# Editing a minibinder against poly [ADP-ribose] polymerase

A tyrosine stands out from a strand near the end of the target, a stretch of poly [ADP-ribose] polymerase, and both a helix and a loop of this 92-residue minibinder reach toward it. All structures and outcomes here are computed predictions, untested by experiment.

Target sequence: MDAKNGHEGNEKQLFHGTEASSIPHLNSNGFNRSYAGKNATHYGKGTYFAVDASYSADDTYSRPDADGKKYMYYVRVLTGNYTMGNQSLIVPPPRNPQNPTDLYDTVTDHEKRPSLFVVFYDNQAYPEYLITFRR

Starting binder: LKKKVEVSVKIVNGIPRLNLRLAKEDGKFTDRQGDFFILRLIELIYKSAHEARAPVENDIDARNGEVFVIVEAKNKKFLEDLADLLQREMSQ

Modelled complex:
């Protein structure tokens, strides 16, 4: 839930490009662990959300359907405390090595100027809008 | 770059609908220009919808070097405010 780290400072509105076949699952179940296997892995094995619509609009992420329509979500993401990711992560790293069960909430591509956030748990990302567009 | 922005809000089959056409005054947008304006419009529309807590449905289409937008919402006032915003932000 949203209470862990305060509300306004712990969430962001981010983009997620997807293909038409994923829409029924995402509308019913949100961004759960079974969906995470469809994403890139450079910063960890989770679900990727972009700050800029331009990143999510790439055909690799917003794959055009048979009619050339493209899809992305505008998503409320509980980003919380975050740190740099890496390709070996299956969960976020510990915040303090002295307390290995106290993990970061998400990971990013850049500590100071993130352009991507990676989510590892259920209930961290809530699709708010489905965006339909065609080139 | 000079652009023409045509935007209106009408009731269509009982549903408020915003229509926008974005065109180049002289000539046609390149594919790259069209992509840029689609993404700009997406960001403006959905930031506004989130802030207003307004459920919306949309269709955004680039064709023949122009960009076309439909936004449907229950709240006509929200669409009128959105139309004013898009007119300002997309005009030269």
């Amino acid at each position: 839930m949203d209470a862990k780290n305060g509300h306004e400072g712990n969430e962001k509105q981010l983009f997620h490009g997807t293909e038409a076949s994923s829409i029924p699952h995402l509308n019913s179940n949100g961004f759960n662990r079974s969906y995470a296997g469809k994403n890139a892995t450079h910063y960890g094995k989770g679900t990727y959300f972009a700050v800029d619509a331009s990143y999510s609009a790439d055909d690799t992420y917003s794959r055009p359907d048979a009619d050339g329509k493209k899809y992305m979500y505008y998503v409320r993401v509980l980003t919380g405390n975050y740190t740099m990711g890496n390709q070996s992560l299956i969960v976020p790293p510990p915040r303090n090595p002295q307390n290995p069960t106290d993990l970061y909430d998400t990971v990013t591509d850049h500590e100071k100027r993130p352009s991507l956030f990676v989510v590892f748990y259920d209930n961290q990302a809530y699709p708010e809008y489905l965006i339909t567009f065609r080139r | 770059l000079k652009k023409k922005v045509e935007v209106s809000v009408k009731i269509v089959n009982g549903i408020p609908r915003l229509n926008l056409r974005l065109a180049k005054e002289d000539g046609k947008f390149t594919d790259r220009q069209g992509d840029f304006f689609i993404l700009r419009l997406i960001e403006l529309i959905y930031k506004s919808a989130h802030e207003a807590r307004a459920p919306v449905e949309n269709d955004i289409d680039a064709r023949n070097g122009e960009v076309f937008v439909i936004v449907e919402a229950k709240n006509k006032k929200f669409l009128e405010d959105l139309a004013d915003l898009l007119q300002r932000e997309m005009s030269q």

That tyrosine is the target's Tyr129. The binder's helix also covers target Phe15, Tyr74, Ile131 and Phe133, while its third strand runs beside target Thr132 to Arg134. Each mutant is made from the incumbent, the best design so far, and compared with it. Edited residues always belong to the binder.

## Asn58 to Asp

Asn58, on the third strand, hydrogen bonds to the backbone of target Thr132. What happens when it becomes Asp?

The edit is predicted to boost binding, and this mutant becomes the incumbent. Asp58 keeps the bond and also rests against target Ile131 and Thr132, although binder Ala62 loses touch with target Arg135. The side chains are similar in size, so the gain may reflect a closer seating of the strand.

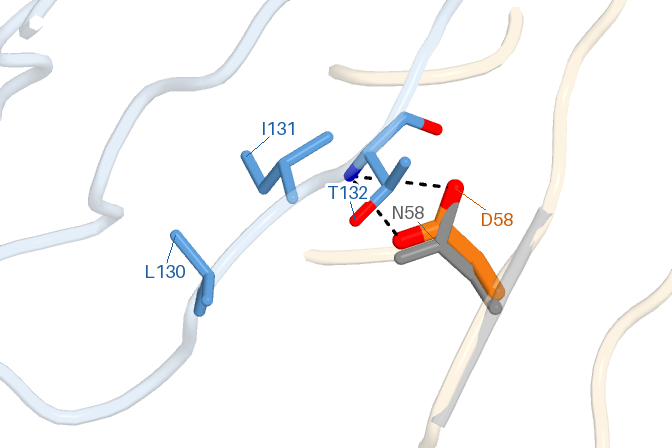
Asn58 to Asp, with the old side chain in gray, the new one in orange, and target Leu130, Ile131 and Thr132 in blue. Throughout, dashed lines are the polar contacts of just the one model drawn; the discussion ignores those that don't recur across predictions.

## Arg53 to Asn and Asp58 to Glu

Loop residue Arg53 only grazes target Tyr129, while Asp58 meets target Ile131 and Thr132. How do Asn and Glu fare in their places?

The mutant ranks far lower and is dropped. Asn53 still grazes the tyrosine. Glu58 hydrogen bonds to Thr132 without the close packing, and binder Ile60 loses its backbone bond to Thr132 and its contact with target Phe133. The longer acid may disturb the strand pairing, though neither edit is tested alone.

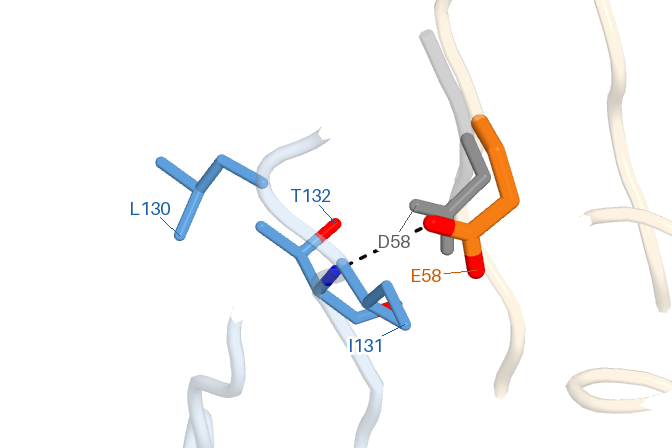
Asp58 to Glu beside target Leu130, Ile131 and Thr132.

## Asp26 to Glu

Asp26 sits in a loop with no lasting target contact. What does lengthening it to Glu do?

The ranking is essentially unchanged, and the incumbent stays. Glu26 likewise finds no steady partner, which probably explains the indifference.

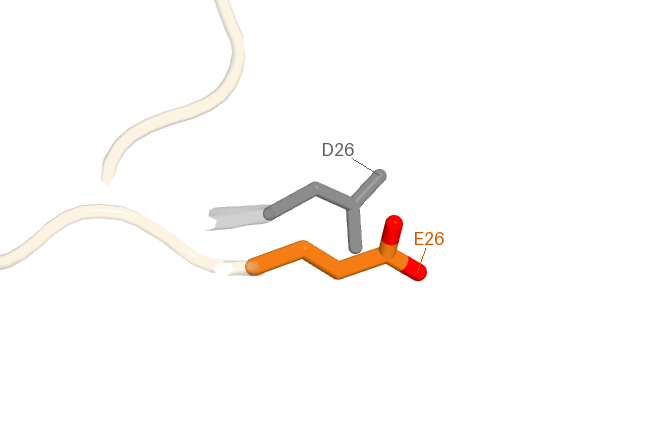
Asp26 to Glu, with no target residue near enough to draw.

## Val56 to Gly and Ala62 to Tyr

In the binder's loops, Val56 leans on target Tyr129 and Ala62 pairs its backbone with target Arg134. What if they become Gly and Tyr?

The predicted effect is strongly negative, so the pair is discarded. Gly56 leaves Tyr129 and merely brushes target Leu130, while Tyr62 only skims target Arg134 and Arg135. Binder Ala49 also loses its hydrogen bond to Tyr129. Glycine may loosen the loop, but this mutant alone cannot separate the edits.

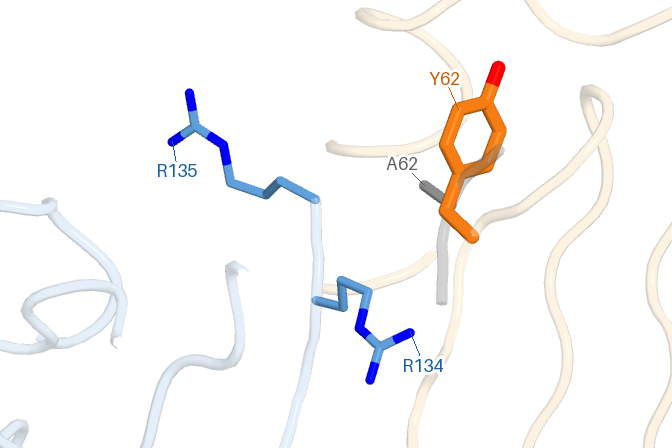
Ala62 to Tyr near target Arg134 and Arg135.

## Ala54 to Val

Loop residue Ala54 hydrogen bonds through its backbone to target Tyr129. How does Val compare?

It ranks about level and is not adopted. The bond persists, plausibly because it needs no particular side chain, and the added bulk gains no contact.

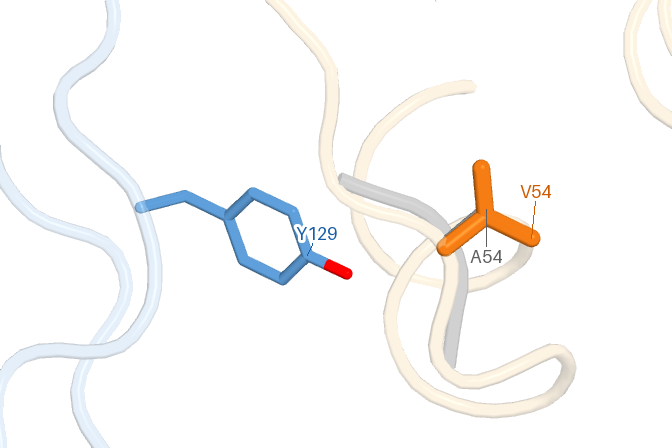
Ala54 to Val beside target Tyr129.

## Ala62 to Tyr

What happens when Ala62, the backbone partner of target Arg134, becomes Tyr on its own?

Predicted binding hardly moves, and the incumbent remains. Tyr62 keeps the backbone bond and lies against target Arg135. Since it is tolerated alone, the earlier loss probably comes from Val56 to Gly or from the combination.

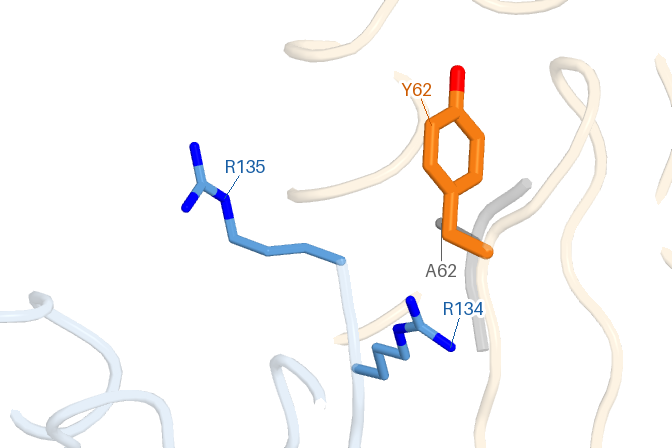
The single edit Ala62 to Tyr, with target Arg134 and Arg135.

## Lys47 to Trp and Ile60 to Gln

Helix residue Lys47 just reaches target Tyr74. Strand residue Ile60 pairs its backbone with target Thr132 and Arg134 and presses on target Phe133. What follows from Trp and Gln, respectively?

Together they are predicted to diminish binding sharply, and neither is kept. Trp47 meets target Gln13, but Gln60 retains only the Arg134 bond, and binder Ile38 also parts from Phe133. A polar amide may be a poor cover for that aromatic ring, though the bulky Trp could contribute.

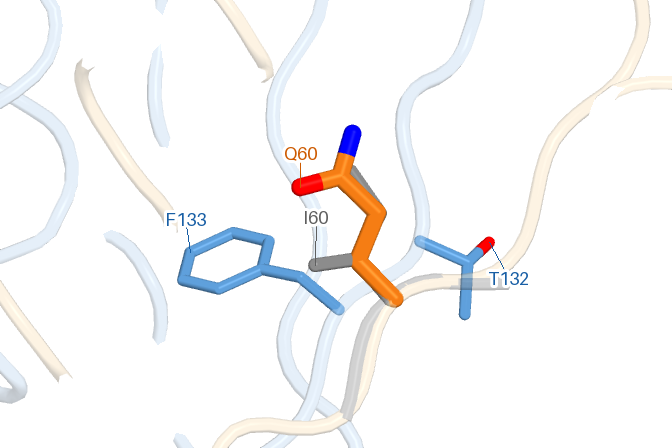
Ile60 to Gln beside target Thr132 and Phe133.

## His50 to Phe

His50, on the helix, touches target Gln13 and hydrogen bonds to it and to target Glu128. What does a Phe ring do here?

The predicted effect is neutral, so His50 stays. Phe50 forms neither bond but contacts target Gln13, Tyr74, Arg76, Glu128 and Tyr129. Broader packing may offset the lost polar interactions.

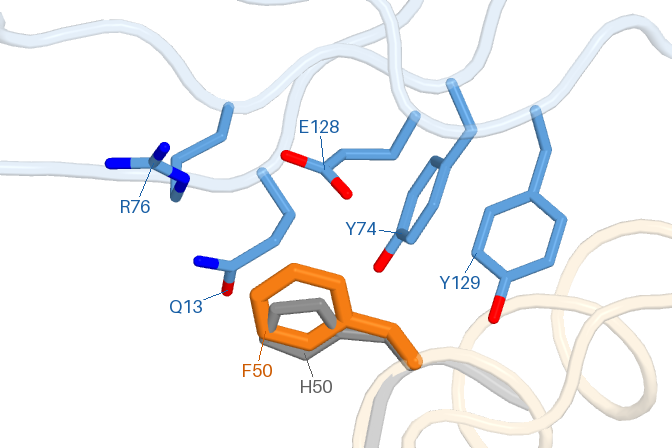
His50 to Phe among target Gln13, Tyr74, Arg76, Glu128 and Tyr129.

## Ile42 to Met and Asp58 to Lys

Helix residue Ile42 sits against target Ile131 and Phe133, and Asp58 against target Ile131 and Thr132. How does a mutant with Met42 and Lys58 rank?

It ranks far lower and is set aside. The binder can no longer be placed reliably, so no new contacts can be read. Flexible Met might fit the hydrophobic patch poorly, or long, positive Lys might upset the strand, but both ideas are conjecture.

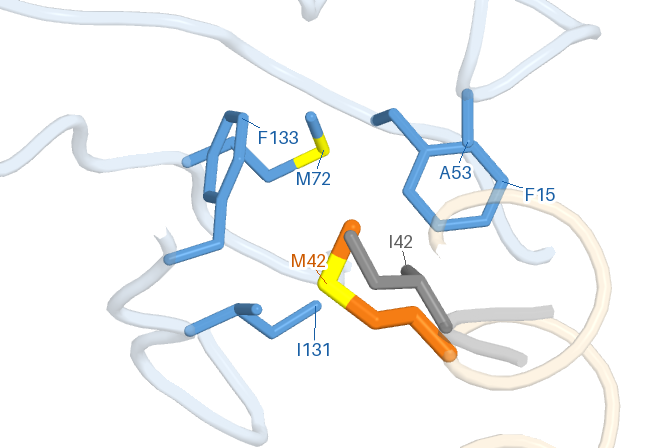
Ile42 to Met with target Phe15, Ala53, Met72, Ile131 and Phe133.

## Tyr46 to Val and Ala49 to Trp

On the helix, Tyr46 nestles among target Tyr74, Tyr129 and Ile131, while Ala49 touches Tyr129 and bonds to it through the backbone. What if the first shrinks to Val and the second grows to Trp?

Predicted binding is greatly diminished, and the incumbent stands. The modelled placement is too uncertain to interpret. Losing the ring could leave a hollow, and Trp could crowd Tyr129; either or both may be responsible.

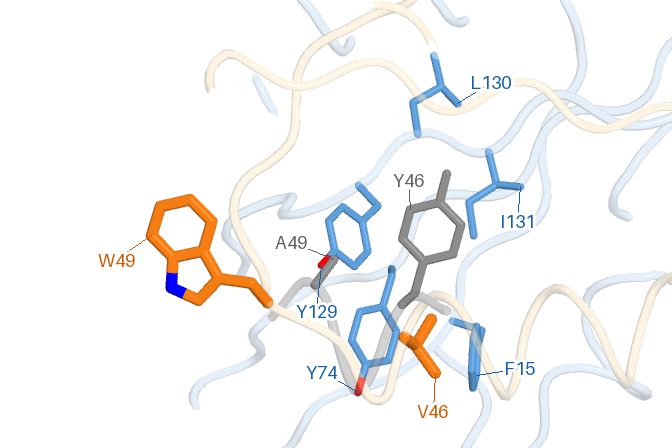
Tyr46 to Val and Ala49 to Trp with target Phe15, Tyr74, Tyr129, Leu130 and Ile131.

## Val56 to Pro and Ile60 to Met

Val56 contacts target Tyr129, and Ile60 contacts target Phe133 while pairing with its strand. What comes of Pro56 and Met60?

The predicted effect is negative, and the edits are not retained. Both new residues preserve those contacts, but binder Ala54 loses its hydrogen bond to Tyr129, and binder Arg63 approaches the similarly positive target Arg134. Proline may reshape the loop, although its share of the loss is unknown.

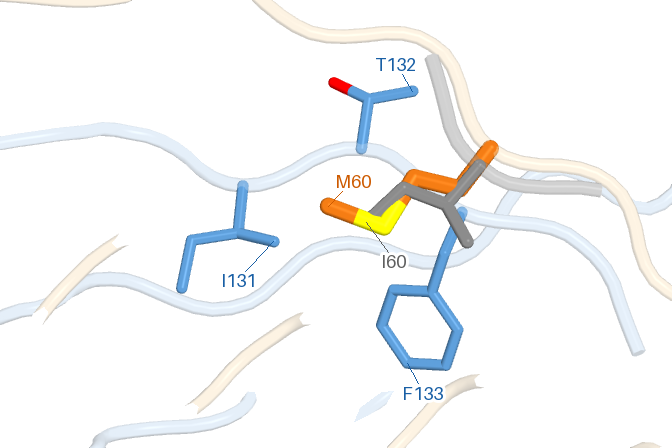
Ile60 to Met beside target Ile131, Thr132 and Phe133.

## Leu39 to Ile and Tyr46 to Phe

Along the helix, Leu39 rests on target Ala53 and Ser54, and Tyr46 on target Tyr74, Tyr129 and Ile131. How do Ile39 and Phe46 compare?

This mutant ranks higher and becomes the incumbent, with Asp58 carried along. Both residues keep their partners. Binder Ile42 now reaches target Met72, and binder Arg63 lies against target Arg134 despite their shared charge. Shedding the hydroxyl or moving the side-chain branch may settle the helix more snugly, but neither edit can be credited alone.

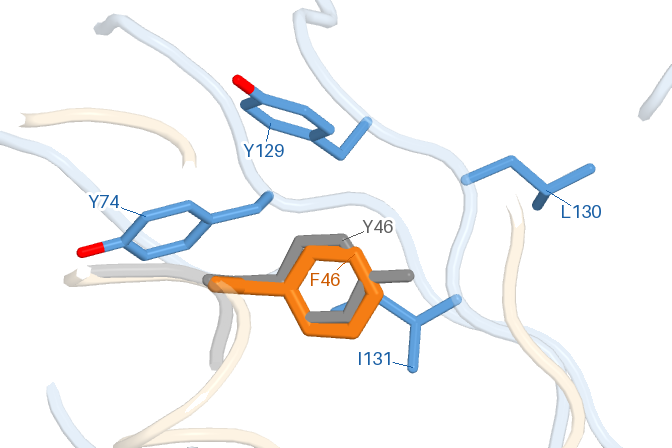
Tyr46 to Phe among target Tyr74, Tyr129, Leu130 and Ile131.

## Ala62 to Thr

Ala62 still shares a backbone hydrogen bond with target Arg134. What changes with Thr?

The mutant ranks much the same and is passed over. The bond disappears, but Thr62 touches target Arg135 and binder Asp61 forms a salt bridge with Arg134. These exchanges may roughly cancel.

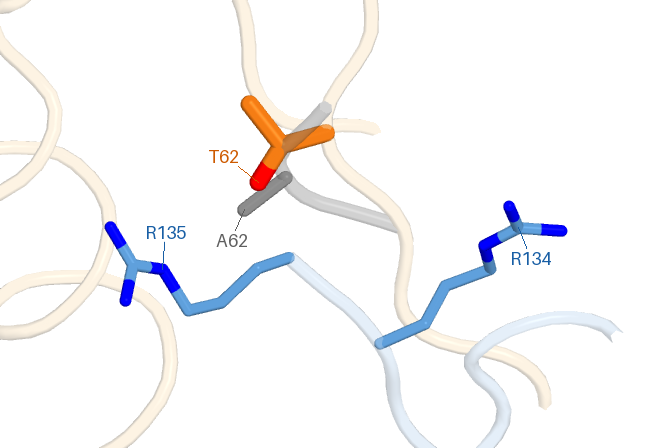
Ala62 to Thr near target Arg134 and Arg135.

## Asp59 to Asn

Strand residue Asp59 has only glancing contact with target Thr132 and Arg134. What is the effect of neutral Asn?

No clear change in binding is predicted, so Asp59 remains. Asn59 skims Thr132, binder Asp61 gains a salt bridge to Arg134, and binder Ile42 slips from target Phe15. The charge at position 59 seems to matter little.

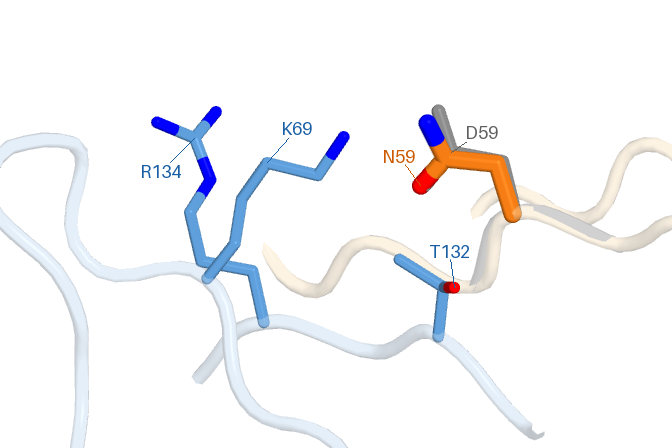
Asp59 to Asn with target Lys69, Thr132 and Arg134.

## Lys24 to Gly

Lys24, on the second strand, has no consistent partner on the target. What if it becomes Gly?

The ranking holds steady, as does the incumbent. Gly24 also stays clear of the target, which likely explains the result, although binder Ile42 again loses contact with target Phe15.

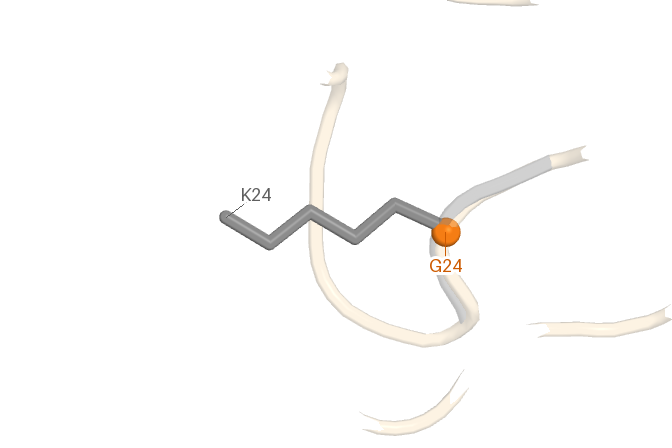
Lys24 to Gly, with no target residue within drawing range.

## Ile38 to Val and Glu43 to Lys

On the helix, Ile38 touches target Phe133 and Arg135. Glu43 touches target Ala53 and bonds to its backbone, close to the negative target Asp52. How do Val38 and Lys43 fare?

Their predicted effect is about nil, and neither is carried forward. Val38 keeps only Phe133, while Lys43 trades the Ala53 contacts for a salt bridge with Asp52. The better charge match may simply repay the contacts lost.

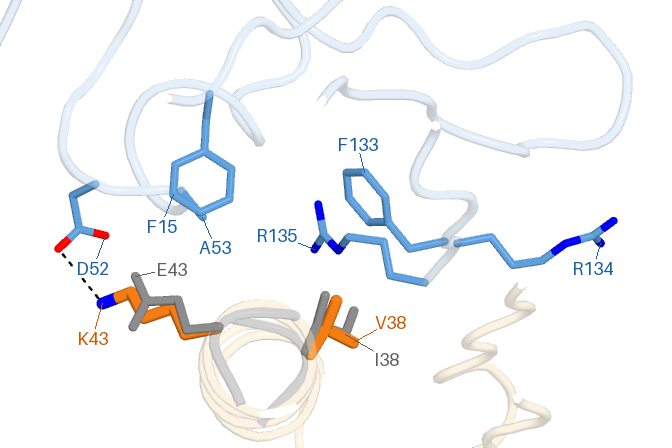
Glu43 to Lys and Ile38 to Val with target Phe15, Asp52, Ala53, Phe133, Arg134 and Arg135.

## Ala49 to Met and Asp58 to Thr

Ala49 touches and hydrogen bonds to target Tyr129, while Asp58 engages target Ile131 and Thr132. What happens with Met49 and Thr58?

The mutant ranks far below the incumbent and is rejected. Met49 contacts target Tyr74 and Tyr129, but both it and binder Ala54 lack the backbone bond to Tyr129. Thr58 has no stable contact. Crowding at the tyrosine and a looser strand could each contribute.

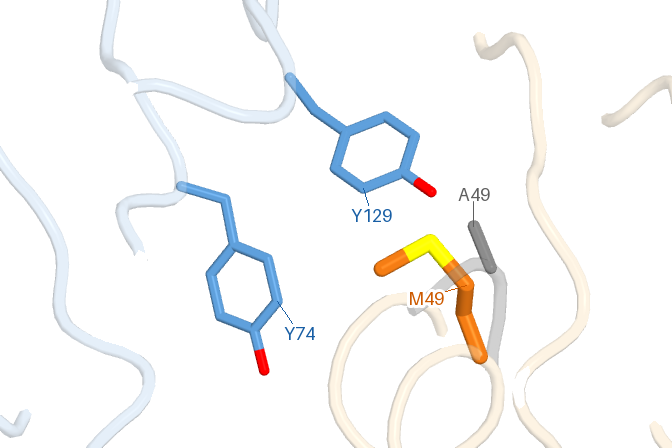
Ala49 to Met beside target Tyr74 and Tyr129.

## Ala49 to Pro

What if Ala49, with its close contact and backbone bond to target Tyr129, becomes Pro?

The edit is predicted to diminish binding severely and is not kept. The binder shifts, and Pro49 has no steady hold on the target. Binder Ala54 loses its bond to Tyr129, and binder His50 its bond to target Glu128. Proline lacks a backbone amide hydrogen and restricts the chain, so it probably distorts this end of the helix.

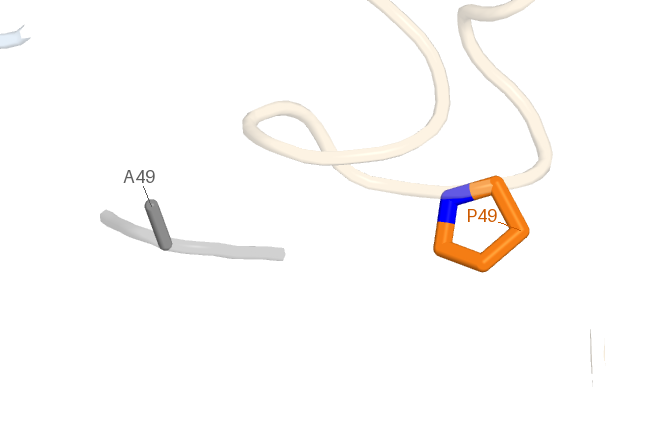
Ala49 to Pro, with the old binder laid onto the new pose and no target residue close enough to draw.

## The resulting design

The best design overall combines Asn58 to Asp, Leu39 to Ile and Tyr46 to Phe. It ranks far higher than the start, and its interface is predicted with confidence.

Final binder: LKKKVEVSVKIVNGIPRLNLRLAKEDGKFTDRQGDFFIIRLIELIFKSAHEARAPVEDDIDARNGEVFVIVEAKNKKFLEDLADLLQREMSQ

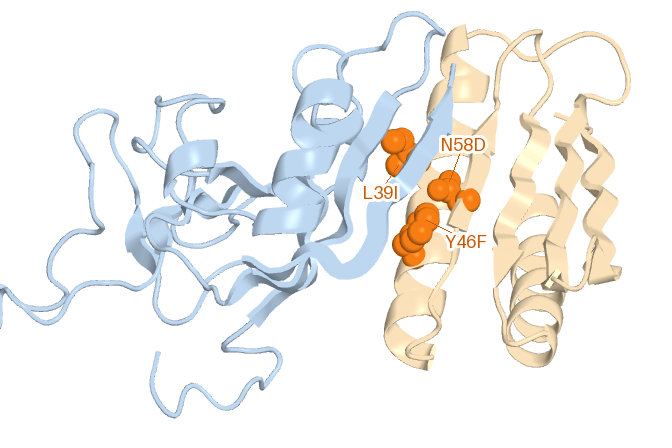
The whole final complex, with the target in pale blue, the binder in pale orange and side chains that differ from the start as orange spheres.

## What this target wants from a binder

The predictions favor a hydrophobic helix face. Binder Ile42 covers target Phe15, Met72, Ile131 and Phe133, and an aromatic ring at binder position 46 meets target Tyr74, Tyr129 and Ile131. Phe46 together with Ile39 ranks best.

Around target Tyr129, they favor a small Ala at binder position 49, Val at 56, and backbone hydrogen bonds from 49 and 54. Along target Thr132 to Arg134, they favor a paired binder strand with a short Asp at 58 and a branched, nonpolar Ile at 60. Binder positions 24, 26, 50, 54, 59 and 62 tolerate the single edits tried, as do 38 and 43 when edited together.

The clearest thing to avoid is Pro at 49. The predictions also disfavor mutants with bulky residues at 49, Met at 42, Val at 46, Gly or Pro at 56, Glu, Lys or Thr at 58, and Gln or Met at 60, though each of these warnings rests on paired edits.